User: The target is an AraC family transcriptional regulator from Bacteroidota, and the binder is an 81-residue minibinder.

Target sequence: MKFKQLLETNFRHQHTVAEYANLLNISSKTLVNHTNDAVLRTPLAIINDRIILEAKRLLLHSSLNVNEIGFQLGFDDASYFVKFFKKQVKRSPTEFRKLVS

Starting binder sequence: SEKEEIEAMEKELEEMQKYGNQELIVAVENAILYIYIYENALKKGSSKELIDLIVAKIKEAYAEAKEVYDEVMAAKAAANQ

Structure prediction before any mutation:
């Protein structure tokens, strides 16, 4: 799928569905229709999952601090990255690193 | 009506988005995407059970966007004092 290909190359810098819809030359409504099969899962959830996967990998496999990980993943503010990660994972990035290391 | 409530939420979300912070833009988009799912479900004649689930998702996403919006507005008020 073209969306998934664009996601893999752009997820660090493009966090909104509108950005991917623009790259695909379609509307956000059309992208929602194409990605919302039998499950109530928005394309935004797909984007967020890819960001979280990379965040977890960096926490597990690198010595980057939490602020560095947030900025590498395109978050303007490290505190927003921490809030985002907590919402998705239910643990802070520091707590997650402790749990899995 | 439920449709009128959702239309009102959509208008409020569009106003919130003007304030431009990365977190708020994403939170507003999340709510709007579920509104698109709602509109599609109505067009398809989806079951009441599915519609109710989508409306719950809209309300949850709206509340999250409103929380972020209130934080942004509080920070702006503090900065202007």
């Amino acid at each position: 799928m073209k969306f998934k290909q664009l996601l893999e190359t752009n997820f660090r810098h493009q966090h909104t569905v509108a950005e991917y819809a623009n790259l695909l030359n379609i509307s956000s409504k059309t992208l929602v229709n194409h990605t919302n099969d039998a499950v109530l899962r928005t394309p935004l959830a797909i984007i967020n999952d890819r960001i979280i996967l990379e965040a977890k990998r960096l926490l597990l496999h690198s010595s980057l601090n939490v602020n560095e990980i947030g900025f590498q993943l395109g978050f303007d503010d490290a505190s927003y990255f921490v809030k985002f990660f907590k919402k998705q994972v239910k643990r802070s990035p520091t707590e997650f690193r402790k749990l899995v290391s | 009506s439920e449709k009128e409530e959702i239309e009102a939420m959509e208008k409020e979300l569009e106003e919130m988005q003007k304030y431009g912070n990365q977190e708020l833009i994403v939170a507003v988009e999340n709510a709007i995407l579920y509104i698109y799912i709602y509109e599609n479900a109505l067009k398809k004649g989806s079951s009441k059970e599915l519609i109710d689930l989508i409306v719950a998702k809209i309300k949850e996403a709206y509340a999250e966007a409103k929380e972020v919006y209130d934080e942004v507005m509080a920070a702006k008020a503090a900065a202007n004092q």

What is the site like?

Expert: It spans several target helices and loops, mixing nonpolar side chains such as Val17, Val32, Leu40 and Leu44 with the positive charges of Lys29, Lys83 and Lys87. The binder lays its second helix across this surface, supported by its third. All structures and outcomes here are computed predictions, not experimental measurements.

User: What does the binder substitution E23L do?

Expert: Predicted binding is greatly reduced. Binder Glu23, in helix 2, rests against target Tyr80 and forms a salt bridge with target Lys83. Leucine cannot pair with that charge, which may matter, but the model finds no reliable placement for this mutant, so its contacts are unknown.

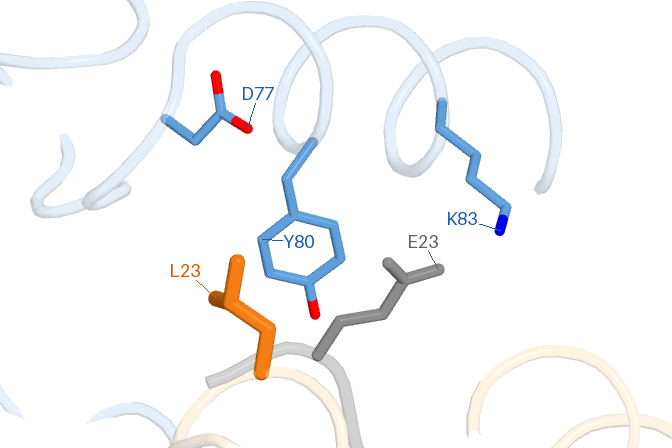
E23L is overlaid on the earlier design's pose, with the old side chain gray, the new one orange, and target Asp77, Tyr80 and Lys83 blue. Throughout, dashed lines are the polar contacts of just the one model drawn; some don't hold up in repeat predictions, and the text doesn't count them.

User: What about E29T?

Expert: It ranks far worse than the starting design. Binder Glu29, in helix 2, lies against target Thr16 and Val17 and hydrogen bonds to the backbone of Val17 and Ala18. Threonine is probably too short to reach that backbone, though the mutant's pose is too uncertain to confirm this.

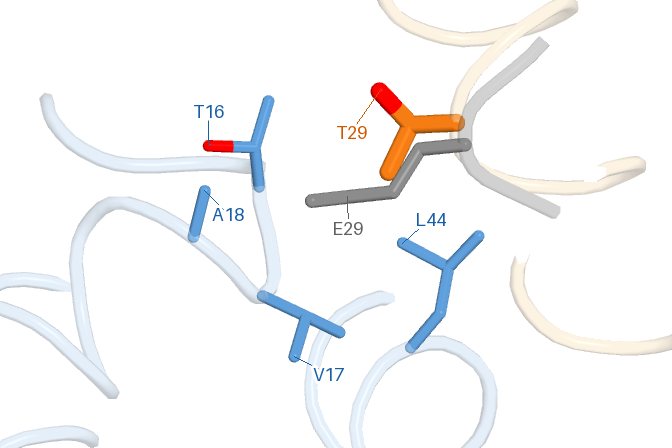
E29T is shown with target Thr16, Val17, Ala18 and Leu44.

User: How does Y34F fare?

Expert: Predicted binding is improved, making this the best design so far. Binder Tyr34, in helix 2, touches target Thr42, while phenylalanine touches both Thr42 and Leu40. Without its hydroxyl, the ring may better suit this largely nonpolar spot.

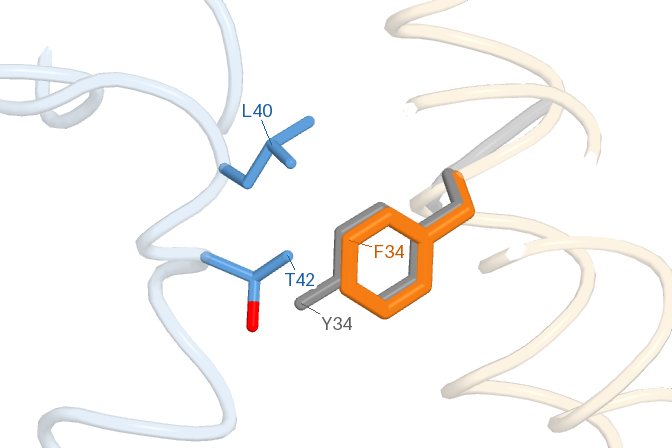
Y34F is shown beside target Leu40 and Thr42.

User: And adding I37L?

Expert: This mutant outperforms the Y34F design in silico, so both substitutions carry forward. One helical turn from binder Phe34, leucine keeps isoleucine's contact with target Val32 and adds target Leu40, although binder Leu53 loses its packing there. Branching farther from the backbone may help it span the two target side chains.

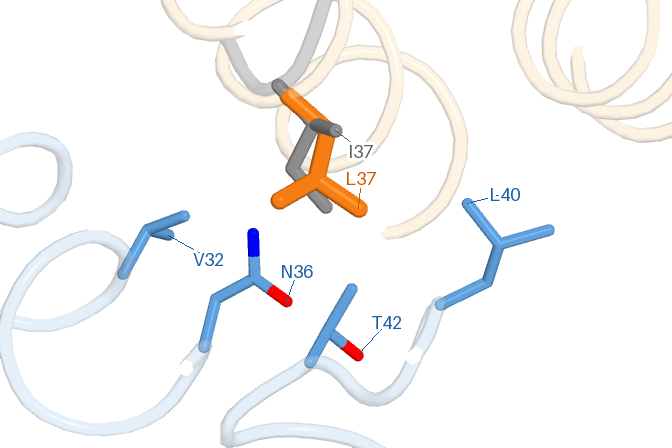
I37L appears among target Val32, Asn36, Leu40 and Thr42.

User: What happens with L50F?

Expert: It ranks worse than the best design so far. Binder Leu50, in helix 3, only grazes target Leu40, whereas phenylalanine sits against it. That added contact does not explain the decline.

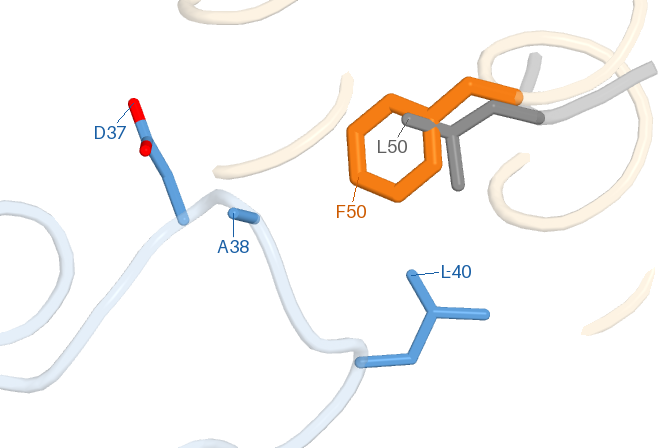
L50F is shown with target Asp37, Ala38 and Leu40.

User: And L53F?

Expert: It is computed to be strongly unfavorable. Here too, phenylalanine in helix 3 turns a glancing contact with target Leu40 into a fuller one. Binder Lys43 also ends up near target Lys29, so repulsion between positive charges may contribute to the loss.

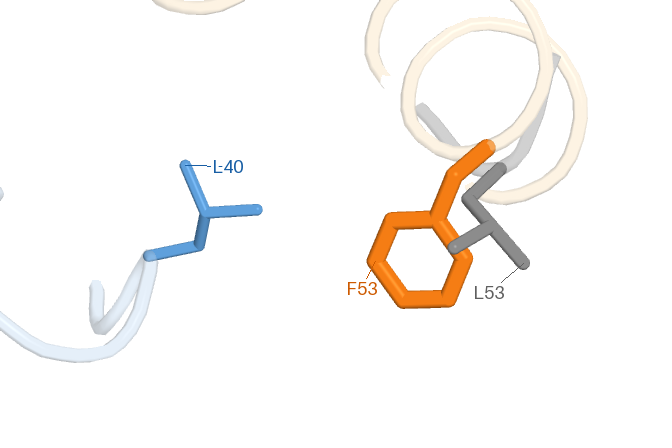
L53F is shown next to target Leu40.

User: What does E23L do with Y34F and I37L present?

Expert: The mutant underperforms that design in silico. Binder Leu23 still touches target Tyr80 and Lys83, but the salt bridge is gone. Nearby, binder Asn21 and Gln22 gain contacts with target Tyr80 and Phe75, respectively. Farther along, binder Leu33 trades target Thr42 and Leu44 for Ser28, which binder Tyr36 no longer reaches. This suggests that the helix shifts at the expense of its central packing.

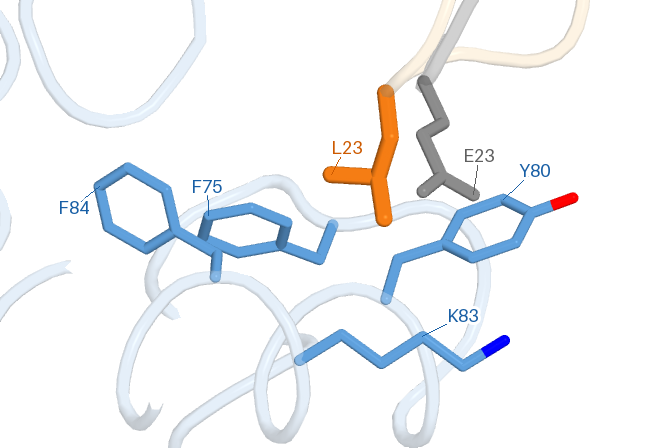
E23L is shown with target Phe75, Tyr80, Lys83 and Phe84.

User: How about L33A?

Expert: Predicted binding is sharply reduced. Binder Leu33, in the middle of helix 2, nestles among target Val17, Val32, Thr42 and Leu44, while alanine reaches only Val32, probably leaving a gap. Binder Asn40 also exchanges its hydrogen bond to target Asn33 for simple contact. Renewed packing of binder Leu53 against target Leu40 apparently cannot compensate.

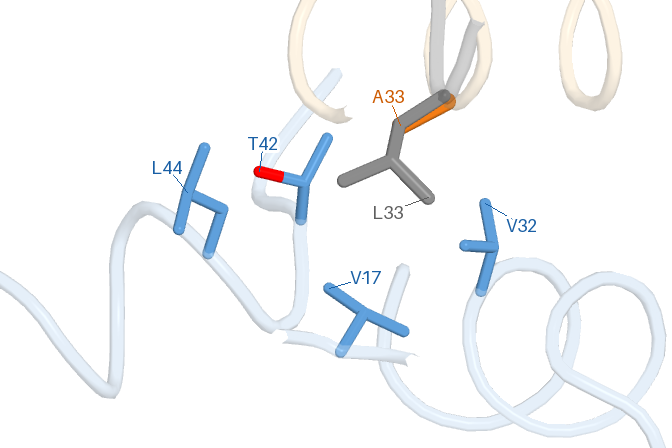
L33A appears among target Val17, Val32, Thr42 and Leu44.

User: What does E29S give?

Expert: By the model, this mutant is much less likely to bind, and it has no dependable pose. Serine, like threonine, is short and neutral, so it presumably cannot reproduce glutamate's hydrogen bonds to the target backbone at Val17 and Ala18.

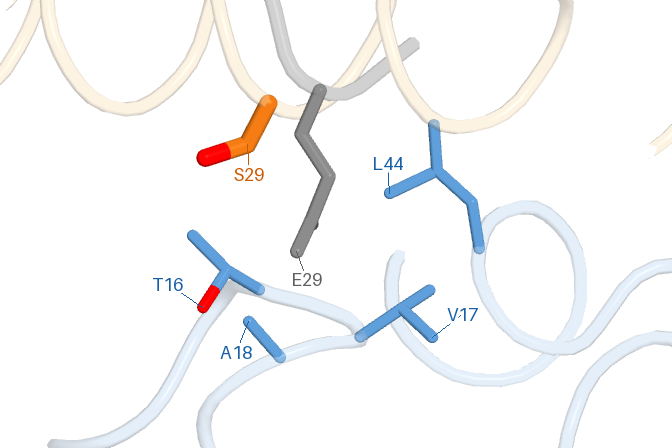
E29S is shown with target Thr16, Val17, Ala18 and Leu44.

User: And M9L?

Expert: Predicted binding is essentially unchanged, and the substitution is not kept. Binder position 9 lies in helix 1, where neither methionine nor leucine makes lasting contact with the target.

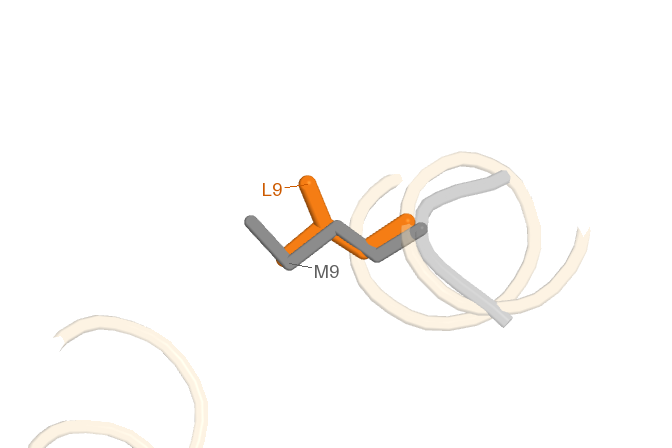
M9L is shown with no target residue close enough to draw.

User: What about E39Q?

Expert: It ranks far worse than the best design so far. Binder Glu39, in helix 2, forms a salt bridge with target Lys29, which glutamine replaces with a hydrogen bond. Since the two side chains are nearly the same size, the negative charge seems to be what counts.

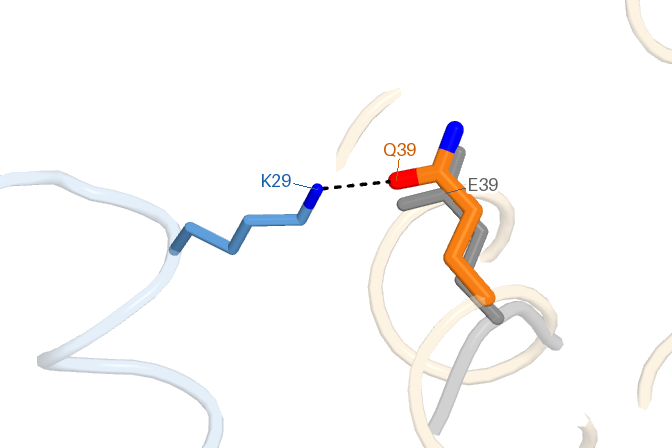
E39Q is shown beside target Lys29.

User: How does E23I compare?

Expert: It underperforms by a wide margin in silico. Binder Ile23 touches target Phe75 and Tyr80 but loses Lys83 entirely. Binder Asn21 gains a hydrogen bond to target Tyr80, yet, as with E23L, binder Leu33 loses target Thr42 and Leu44, and binder Tyr36 loses target Ser28. A similar shift, now without any Lys83 contact, may explain the larger penalty.

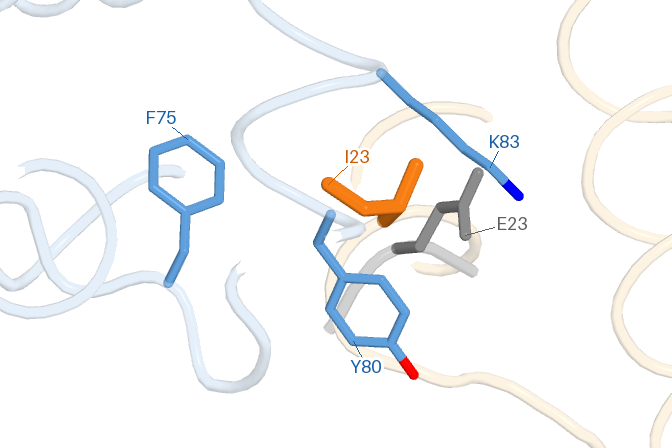
E23I is shown with target Phe75, Tyr80 and Lys83.

User: What if E23N, E29D, L33F and L37V come together?

Expert: The combination is computed to be highly unfavorable, and the model cannot place the binder with confidence. Binder Asn23 lacks the charge to pair with target Lys83, and binder Asp29 has less reach toward the target backbone. Phenylalanine and valine both alter the shape facing target Val32. Any of these could hurt, and their effects cannot be separated.

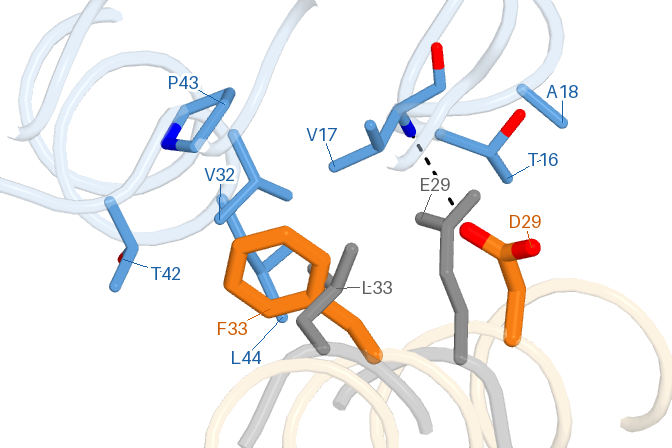
L33F and E29D are shown with target residues including Val17, Ala18, Val32, Thr42 and Leu44.

User: What if E23L, V26A, L33A and L37I come together?

Expert: The combination is computed to be favorable and becomes the best design so far. Binder Leu23 lies against target Tyr80 and Lys83 without a salt bridge. Binder Ala26 only brushes target Leu44, where valine packs, and binder Ala33 keeps target Val32 and Thr42 but gives up Val17 and Leu44. Position 37 returns to isoleucine, touching target Val32 and Asn36 instead of Val32 and Leu40.

Elsewhere, binder Asn21 and Gln22 gain target Tyr80 and Phe75, respectively. Hydrogen bonds to target His15 and Asn33 disappear, as does the contact of binder Ile54 with target Leu40.

E23L and L33A each reduce predicted binding alone, so their effects depend on their neighbors. Perhaps smaller side chains at 26 and 33 let the helix settle into the position Leu23 prefers, but no single substitution can take the credit.

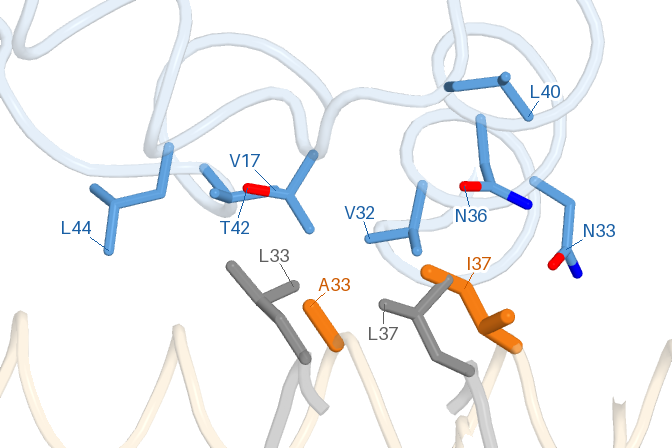
L33A and L37I are shown with target residues including Val17, Val32, Asn36, Leu40, Thr42 and Leu44.

User: From there, what about L23V, N30V, Y36K and E39W?

Expert: This mutant ranks far worse, with no trustworthy pose. E39W removes the salt bridge to target Lys29, while Y36K replaces a ring lying across target Ser28, Lys29 and Val32 with a potentially repulsive positive charge. The valines replace binder Leu23, beside target Tyr80, and binder Asn30, which skims target Leu44. The charge changes are plausible causes, but neither is isolated.

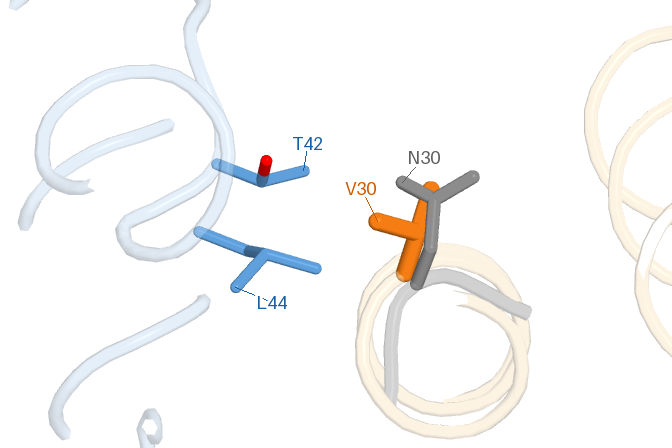
N30V is overlaid on the earlier design's pose, near target Thr42 and Leu44.

User: And K43E?

Expert: It ranks about level with the best design so far and is not kept. Neither lysine nor glutamate at this helix 2 position steadily engages the target, which may explain why reversing the charge matters little. Binder Gln22 loses its contact with target Tyr80 at no evident cost.

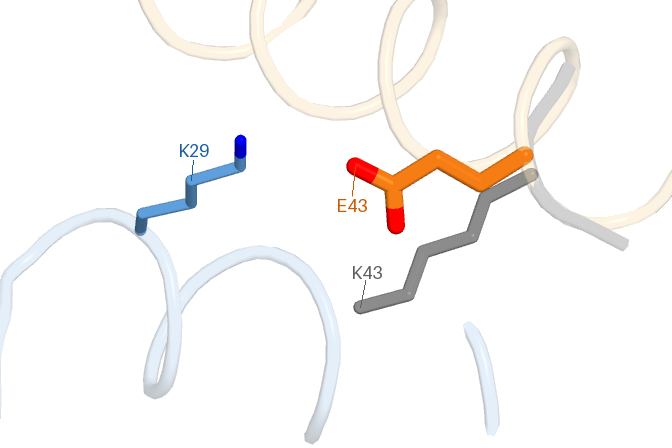
K43E is shown with target Lys29.

User: Which design is best overall?

Expert: The one carrying E23L, V26A, L33A and Y34F, with the original Ile37 restored. It ranks far better than the start, and its predicted interface is confident.

Final binder sequence: SEKEEIEAMEKELEEMQKYGNQLLIAAVENAIAFIYIYENALKKGSSKELIDLIVAKIKEAYAEAKEVYDEVMAAKAAANQ

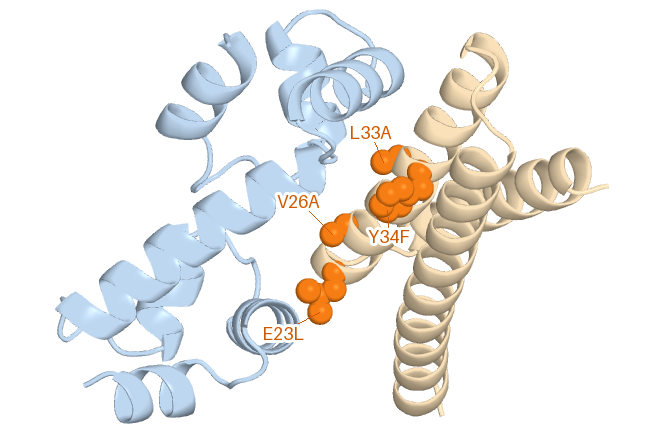
The final complex is shown with the target pale blue, the binder pale orange, and side chains that differ from the start as orange spheres.

User: What does this target want from a binder?

Expert: The predictions favor a helix with two glutamate anchors: binder Glu29, reaching the target backbone at Val17 and Ala18, and binder Glu39, pairing with target Lys29. Between them, they favor nonpolar side chains facing target Val32 and Thr42, with phenylalanine at 34 and, depending on the neighbors, leucine or isoleucine at 37. The best design also keeps binder Gln22 bonded to the target backbone at Gly74 and Asp76, binder Tyr36 against target Lys29, and binder Glu64 paired with target Lys87, though none is tested alone.

Binder positions 23, 26 and 33 are best chosen together. Leucine beside target Tyr80 is favored only in the mutant that also has alanines at 26 and 33 and isoleucine at 37; otherwise Glu23 and Leu33 rank better. The predictions argue against short neutral side chains at 29, losing the charge at 39, isoleucine alone at 23, and phenylalanine at 50 or 53, even though it adds contact with target Leu40.